Antibody design against a Nitrospirota thioredoxin family protein

An arginine on one of the target's helices sat at the centre of the site, with hydrophobic and charged residues around it. The target was a thioredoxin family protein from a Nitrospirota bacterium, and the binder an antibody Fv. All structures and binding effects described here were computed, not measured.

Target sequence: MAEEIVWGKSLRSALEQARTGNKLVLVAFLSRECEACIKMNKCTLITESVREYIKKYFVPVKYESGKDSDQFMRFGVTEKPAVIVFDSAGNEILRKIGYFEPGIFIEKLEKARKKAAHKAVRQ

Starting design: VH: QVQLVQSGAEVKKPGSSVKVSCKASGDTKFVPIISWVRQAPGQGLEWMGGIFRSDGETNYAPKFQDTVTITADKSTNTVYMEMRSLRSEDTAVYYCASFPFYGYSADLNAPWGQGTLVTVSS VL: QSALTQPASVSGSPGQSITISCTGTSSDVALFSYISWYQQHPGKAPKLMIFDVSKRPSGVSNRFSGSKSGNTASLTISGLQVEDEADYYCSSGNIVRILQVFGGGTKLTVL

Here is the predicted structure of the unmutated complex.
């Protein structure tokens, strides 16, 4: 509960927080009903290592299937679970579909951070 | 599948305001974002701003930030663009249009409204 | 805000292929990641011809194709026809920020 990821509701606010905090934006597309989404929540997103990694480097936003269907449409998300990483300017850095174990998920997020850092140095 | 129909032409005096409507009909889930784009006589297309219809989130081109307000009424599937402090150089055709998005597919239309001529003259 | 630069005019004869360029002037890659092309005949609203760099809506001829390399997007019209004579606009969008810009437009003349 107090240890869970604190998901933002506003992508606009998340981008501003990411800019001021020098972070990336992590957008998760989930469902309460999809088996892989339940597994992502219960086996990966709940873990301390994932929660602390996200808290340190990302501003998290969650969209839920059904409730946020026009956000799924906006971002072209047809399969769940999905995550998209943006930099603070709104550039898409990484997009991944499906369930990932905690260590693998952190590895993918770290690749996104390295890609974003490399892009910022070249600009 | 989706149509955008705009309110009729307007003649305005300098210093006044105009509010143009854009009603979406059909399968409106396929137009989550509406842009407003203007075109002065003989000129190119100029993006003014856009709105995410479901929650009213907006953004504006810097030139229009202080004079334009875009709003949405989801219950009527209508988006509005209000422009204040009109000047003669604001004479243009004003379009609402579907902003292309990632969920857009080859089978979907990307509608533009028919355009609304706003004439600003003394 | 970055500007998109297009040539003011291009021309071609029926049956030829022509290419219209659209070059971003900013290092802001986000603004140059979702490219669209619009055709506008006189007195009419613009029509979407290409979205997401290279995708065609239903009903748009396969003579129209789009591509991107670096900061330059291209619209290519093969087998040029008289009805292709129109103004063409490139547009770049950022869906996350609800931000769009248009190029200055290119008048295509078919001789």
């Amino acid at each position: 509960m107090a240890e869970e990821i604190v998901w933002g509701k506003s992508l606009r606010s998340a981008l501003e927080q990411a800019r001021t905090g020098n972070k990336l934006v992590l957008v998760a597309f989930l469902s309460r009903e999809c088996e892989a989404c339940i597994k992502m929540n219960k086996c990966t997103l709940i873990t301390e290592s994932v929660r602390e990694y996200i808290k340190k480097y990302f501003v998290p936003v969650k969209y839920e299937s059904g409730k946020d269907s026009d956000q799924f449409m906006r971002f072209g998300v047809t399969e769940k679970p999905a995550v998209i990483v943006f930099d603070s300017a709104g550039n898409e850095i990484l997009r991944k579909i499906g369930y990932f174990e905690p260590g693998i998920f952190i590895e993918k997020l770290e690749k996104a951070r390295k890609k974003a850092a490399h892009k910022a140095v070249r600009q | 599948q989706v149509q955008l129909v705009q309110s009729g032409a307007e003649v305005k005096k300098p210093g006044s305001s105009v509010k143009v409507s854009c009603k979406a009909s059909g399968d409106t889930k396929f137009v989550p974002i509406i842009s407003w784009v203007r075109q002065a006589p003989g000129q190119g297309l100029e993006w003014m701003g856009g709105i995410f219809r479901s929650d009213g989130e907006t953004n504006y081109a810097p030139k229009f930030q202080d004079t334009v307000t875009i709003t949405a009424d989801k219950s009527t599937n209508t988006v509005y663009m209000e422009m204040r402090s009109l000047r003669s150089e604001d004479t243009a055709v004003y379009y609402c249009a579907s902003f292309p998005f990632y969920g857009y597919s080859a089978d979907l239309n990307a509608p533009w409204g028919q355009g609304t001529l706003v004439t600003v003259s003394s | 805000q970055s500007a998109l630069t297009q040539p003011a005019s291009v021309s071609g004869s029926p049956g030829q292929s022509i290419t219209i360029s659209c070059t971003g002037t900013s290092s802001d890659v986000a603004l140059f990641s979702y490219i669209s092309w619009y055709q506008q005949h006189p007195g009419k609203a613009p029509k979407l011809m290409i979205f997401d760099v290279s995708k065609r809506p239903s009903g748009v001829s396969n003579r129209f194709s789009g591509s991107k390399s670096g900061n330059t997007a291209s619209l290519t019209i093969s087998g040029l026809q008289v009805e292709d004579e129109a103004d063409y606009y490139c547009s770049s969008g950022n869906i996350v920020r609800i931000l769009q810009v248009f190029g200055g437009g290119t008048k295509l003349t078919v001789l």

Binder residues are marked HC (heavy chain) or LC (light chain), and unmarked residues are the target's. Numbering runs sequentially along each chain. That central arginine, Arg74, began in contact with all three HC loops and LC CDR3. Each candidate was built on the best design so far, called the baseline.

The first candidate was HC Ile33Pro + Gly103Leu. HC Ile33 had rested against Arg74, and HC Gly103 had formed a backbone hydrogen bond with Met73. With these swaps, predicted affinity fell sharply. No reliable pose emerged. Proline restricts the backbone and leucine needs room that glycine does not, so either may have distorted its loop.

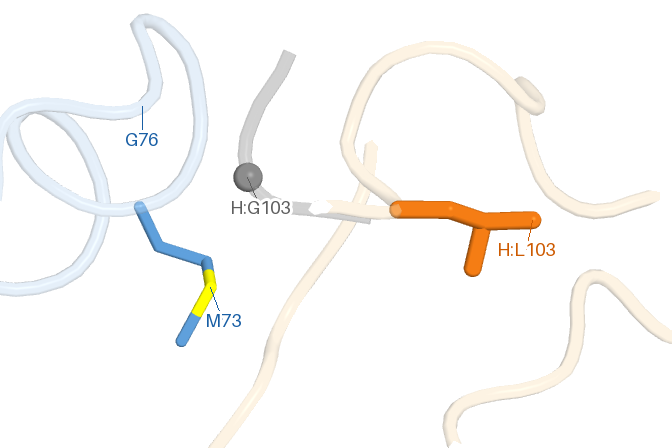
HC Gly103Leu laid onto the earlier pose near Met73 and Gly76, with the old side chain gray, the new one orange and target residues blue. Each close-up shows one of several predicted models, with close polar atoms joined by dashes; the description keeps to bonds found in a majority of the models.

HC Glu57Ser + LC Asn94Ile came next. HC Glu57 had lain against Arg12 and formed a salt bridge with Arg74, while LC Asn94 had hydrogen-bonded to the Ala89 backbone. The pair was a large predicted loss for binding. The complex could not be modelled with confidence, plausibly because serine lacks the charge and isoleucine the polar group for those contacts.

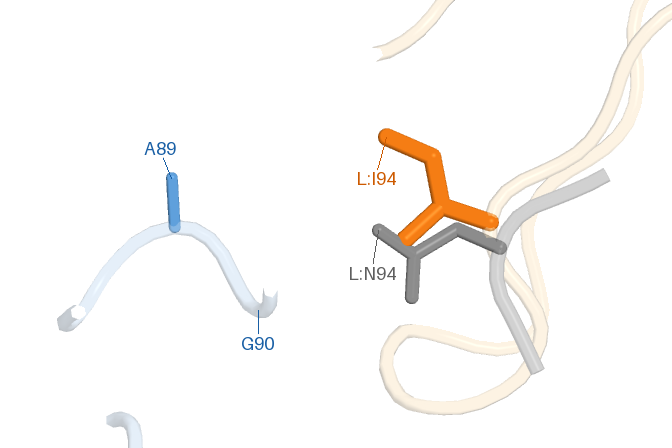
LC Asn94Ile beside Ala89 and Gly90.

In HC Tyr102Arg + LC Val96Thr, the tyrosine had touched Phe75 and bonded backbone to backbone with Arg74. The valine had nestled among Leu11, Leu15, Phe75, Phe86 and Gly90, its backbone also bonding to Arg74. This variant showed better predicted binding and became the baseline. HC Arg102 formed a salt bridge with Glu92, although it lay against the like-charged Arg95. LC Thr96 gave up Leu15 and Phe75 but added a hydrogen bond to the Gly90 backbone. Either new polar contact could explain the gain.

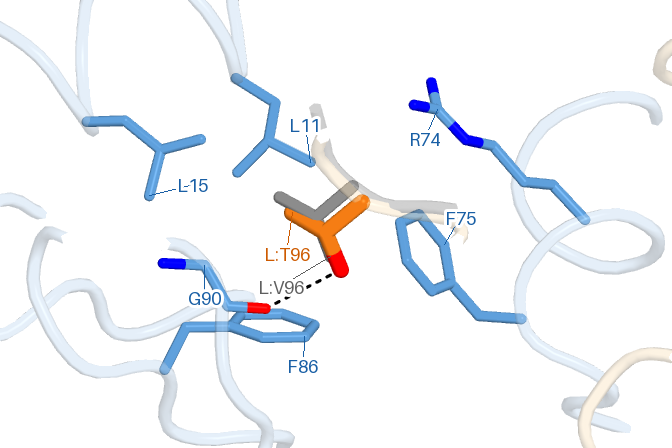
LC Val96Thr among Leu11, Leu15, Arg74, Phe75, Phe86 and Gly90.

HC Phe30Gln + LC Asn94Asp + LC Thr96Asn replaced a ring lying on Met73, an amide now bonded to Gly90 and Asn91, and the newly placed threonine. Binding was expected to be far weaker than the baseline's. No dependable pose was found. Aspartate cannot donate asparagine's hydrogen bonds, and the other swaps put amides against hydrophobic surfaces, so all were suspects.

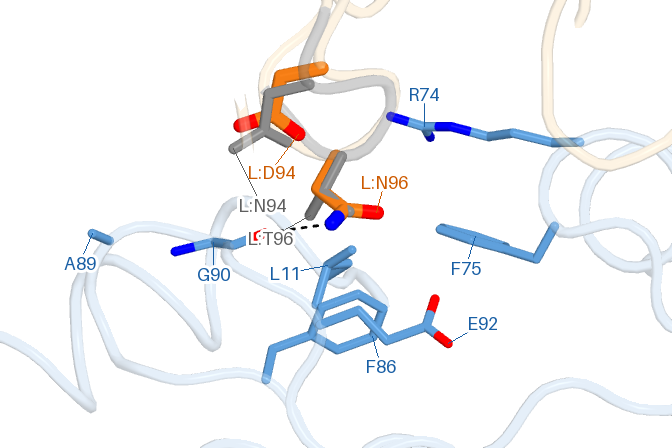
LC Thr96Asn + Asn94Asp near Leu11, Phe86, Ala89 and Gly90.

LC Ala30His + Asn94Ser changed an alanine with no lasting target contact and the same bonded asparagine. In a word, the prediction was worse, and by a wide margin. The model settled on no convincing pose. Serine may have been too short to reach Gly90 and Asn91, or histidine too bulky for its place.

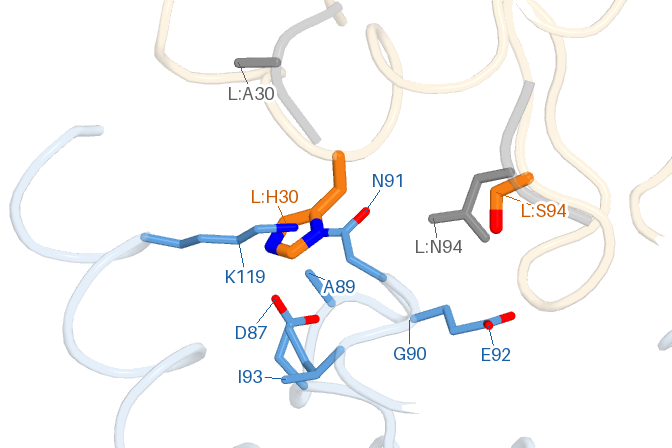
LC Ala30His + Asn94Ser laid onto the earlier pose near Ala89, Gly90 and Asn91.

HC Phe52Tyr + HC Glu57Trp + LC Asn94Leu followed. HC Phe52 had covered Asp70, Gln71 and Arg74, HC Glu57 now bridged Arg12 and Arg74, and LC Asn94 still held Gly90 and Asn91. Once the binder carried these swaps, its modelled affinity dropped steeply. Its placement was too uncertain to read contacts, but losing the salt bridges and hydrogen bonds while adding bulk was a likely cause.

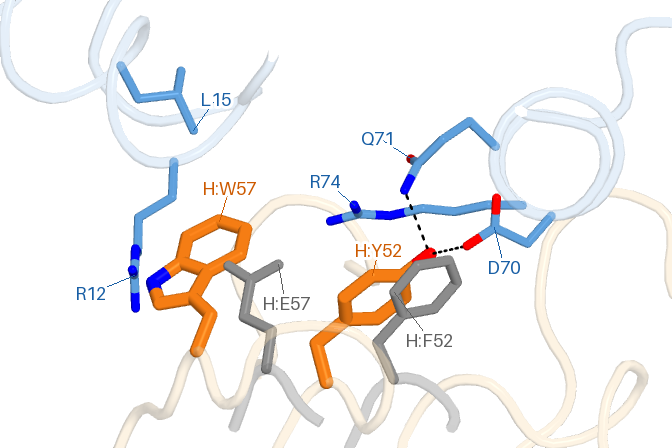
HC Phe52Tyr + Glu57Trp near Arg12, Asp70, Gln71 and Arg74.

HC Arg102Asn + LC Ile98Phe replaced the partner of Glu92 and an isoleucine that only grazed Arg74. This was a predicted loss for binding. HC Asn102 made only faint contacts. LC Phe98 settled against Arg74, while HC Glu57 lost its salt bridge to that residue. The new packing probably did not repay the lost charge pairs.

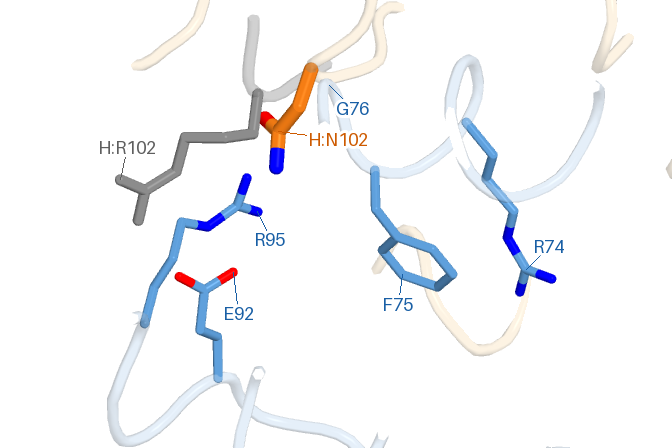
HC Arg102Asn near Arg74, Phe75, Glu92 and Arg95.

LC Ser27Asp + Leu31Asn worked at the rim, where the serine had brushed Gln123 and the leucine had no stable contact. The variant showed essentially unchanged predicted binding, and the baseline stood. LC Asp27 skimmed Gln123 and LC Asn31 skimmed Lys119, probably too lightly to matter. LC Asn94 lost its Gly90 bond without evident cost.

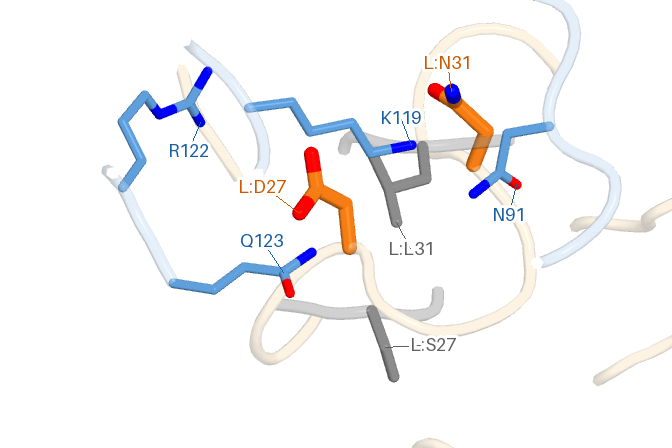
LC Leu31Asn + Ser27Asp near Asn91, Lys119 and Gln123.

HC Phe30Pro + Glu57Asn removed the ring on Met73 and the acid between Arg12 and Arg74. We would expect this variant to bind more weakly than the baseline. HC Pro30 hardly reached Met73, and HC Asn57 hydrogen-bonded to Arg12 but could form no salt bridge. Small gains elsewhere apparently fell short of making up for this.

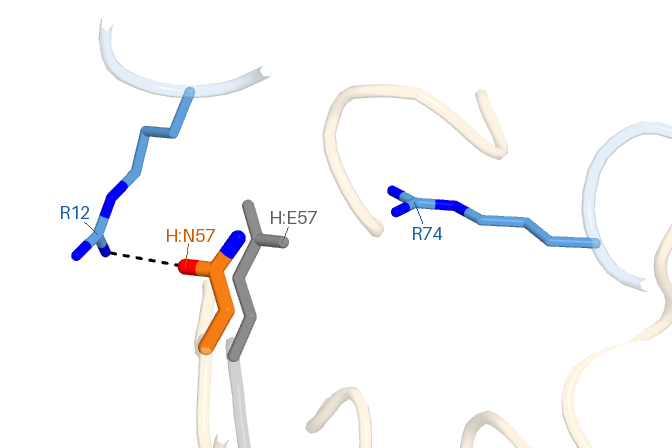
HC Glu57Asn beside Arg12 and Arg74.

LC Thr96Val + Ile98Gly restored the valine in place of the threonine bonded to Gly90, and removed the side chain that grazed Arg74. The computed verdict was much worse. No trustworthy pose resulted. Since valine had been compatible with the starting pose, suspicion fell more on glycine loosening the loop, though neither swap was tested alone.

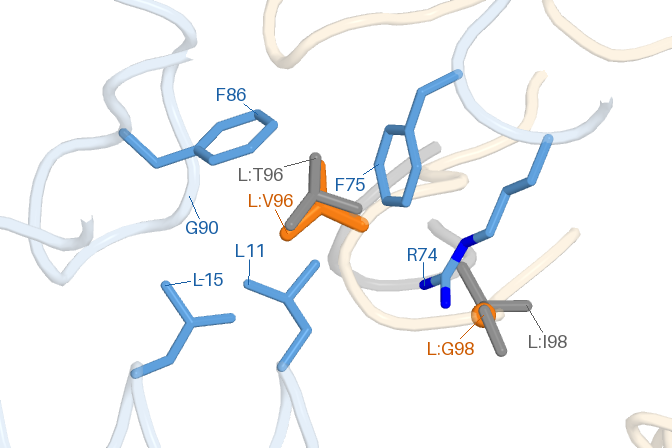
LC Thr96Val + Ile98Gly near Leu11, Arg74, Phe75, Phe86 and Gly90.

HC Phe101Gly + LC Arg97Thr trimmed a ring that by now only brushed Met73 and Arg74, and an arginine lying on Ala89 and Gly90. With these swaps, predicted affinity rose, and both were carried forward. HC Gly101 made no persistent contact, and LC Thr97 only skimmed Leu15, Arg74, Ala89 and Gly90. The contacts did not explain the gain.

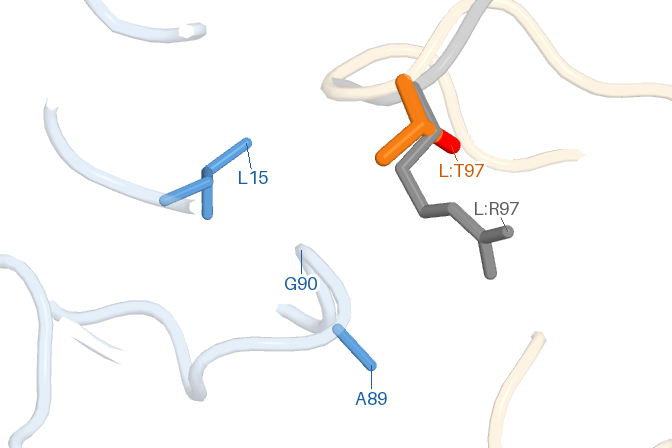
LC Arg97Thr near Leu15, Ala89 and Gly90.

HC Arg102Asn + LC Leu31Tyr again replaced the arginine paired with Glu92, along with a leucine now resting on Asn91. The combination was a modelled loss for binding. HC Asn102 kept a hydrogen bond to Glu92, while LC Tyr31 scarcely met Asn91. Two setbacks with different companion swaps suggested that asparagine was a poor substitute for the long, charged side chain.

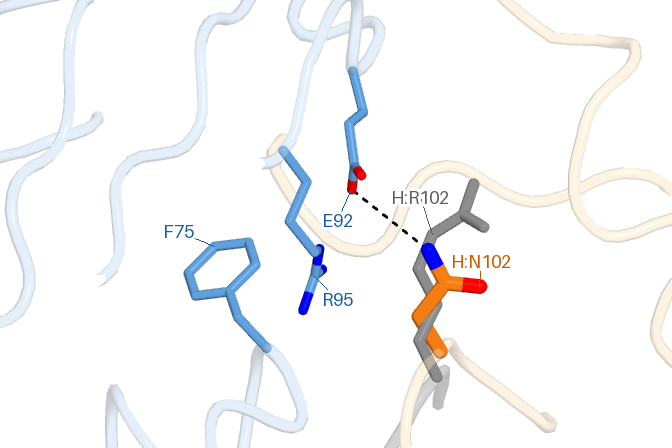
HC Arg102Asn near Phe75, Glu92 and Arg95.

In HC Pro32Leu + HC Ala106Gly + LC Thr97Ile, the proline had touched Met73 and Arg74, the alanine nothing consistently, and the threonine its neighbours only lightly. The variant showed better predicted binding and became the baseline. HC Leu32 extended the packing to Asp70, while the other new residues added no contacts. HC Arg102 and HC Gly103 gained backbone bonds to Arg74 and Met73, although HC Ile33 left Arg74 and LC Thr96 lost its Gly90 bond. Better seating of the HC loops was a plausible reason, but no swap could be credited alone.

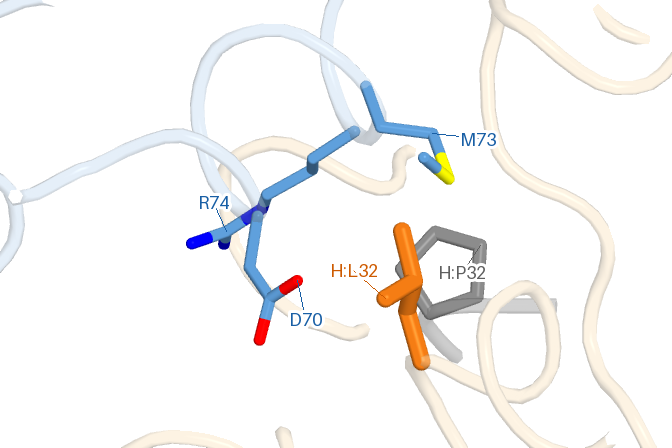
HC Pro32Leu against Asp70, Met73 and Arg74.

HC Thr58Tyr + LC Asp28Tyr + LC Ile97Thr changed a threonine whose backbone bonded to Arg12, an aspartate glancing off Asn91, Lys119 and Gln123, and the loosely engaged isoleucine. Binding was expected to be on par with the baseline's, so the swaps were not kept. HC Tyr58 retained the backbone bond and added packing on Arg12, LC Tyr28 made no steady contact, and LC Thr97 remained marginal. These edge positions seemed tolerant.

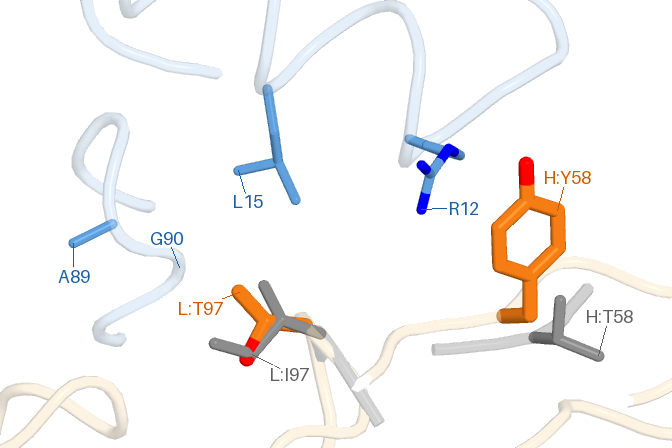
LC Ile97Thr + HC Thr58Tyr near Arg12, Leu15, Ala89 and Gly90.

The best design carried HC Pro32Leu + Phe101Gly + Tyr102Arg + Ala106Gly and LC Val96Thr + Arg97Ile. It was predicted to bind far better than the start, with a confidently modelled interface.

Final design: VH: QVQLVQSGAEVKKPGSSVKVSCKASGDTKFVLIISWVRQAPGQGLEWMGGIFRSDGETNYAPKFQDTVTITADKSTNTVYMEMRSLRSEDTAVYYCASFPGRGYSGDLNAPWGQGTLVTVSS VL: QSALTQPASVSGSPGQSITISCTGTSSDVALFSYISWYQQHPGKAPKLMIFDVSKRPSGVSNRFSGSKSGNTASLTISGLQVEDEADYYCSSGNITIILQVFGGGTKLTVL

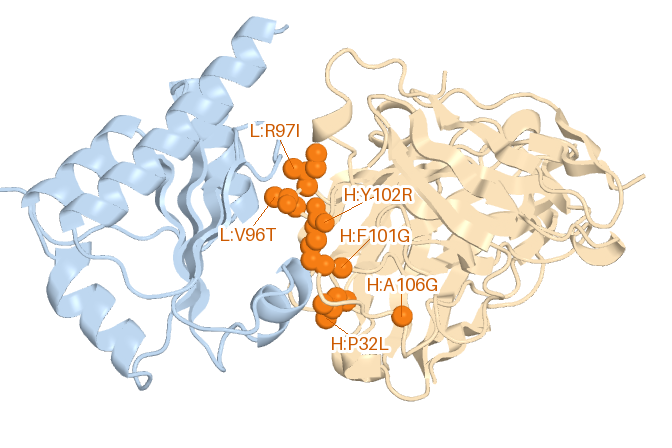
The final complex, with the target pale blue, the binder pale orange and side chains that differ from the start as orange spheres.

The predictions favored a binder that enclosed Arg74, with backbone hydrogen bonds from HC Arg102, LC Ile95 and LC Thr96 and an acid at HC Glu57, next to Arg12. Hydrophobic side chains at HC Phe30, Leu32 and Phe52 covered the helix from Asp70 to Arg74, while HC Ser54 and framework HC Lys74 gave Asp70 polar partners. Small, branched LC Thr96 suited the patch of Leu11, Phe75 and Phe86. Arginine was preferred to asparagine at HC 102, although its Glu92 salt bridge did not appear in the final model and Arg95 remained close.

The predictions also favored keeping HC Gly103 against the Met73 backbone and the amide of LC Asn94 beside Gly90. Every candidate that replaced LC Asn94 or HC Glu57 fared worse, as did those placing proline at HC 30 or 33 or glycine at LC 98. All these swaps came in combinations, so they are changes to avoid on shared evidence, with no single cause established.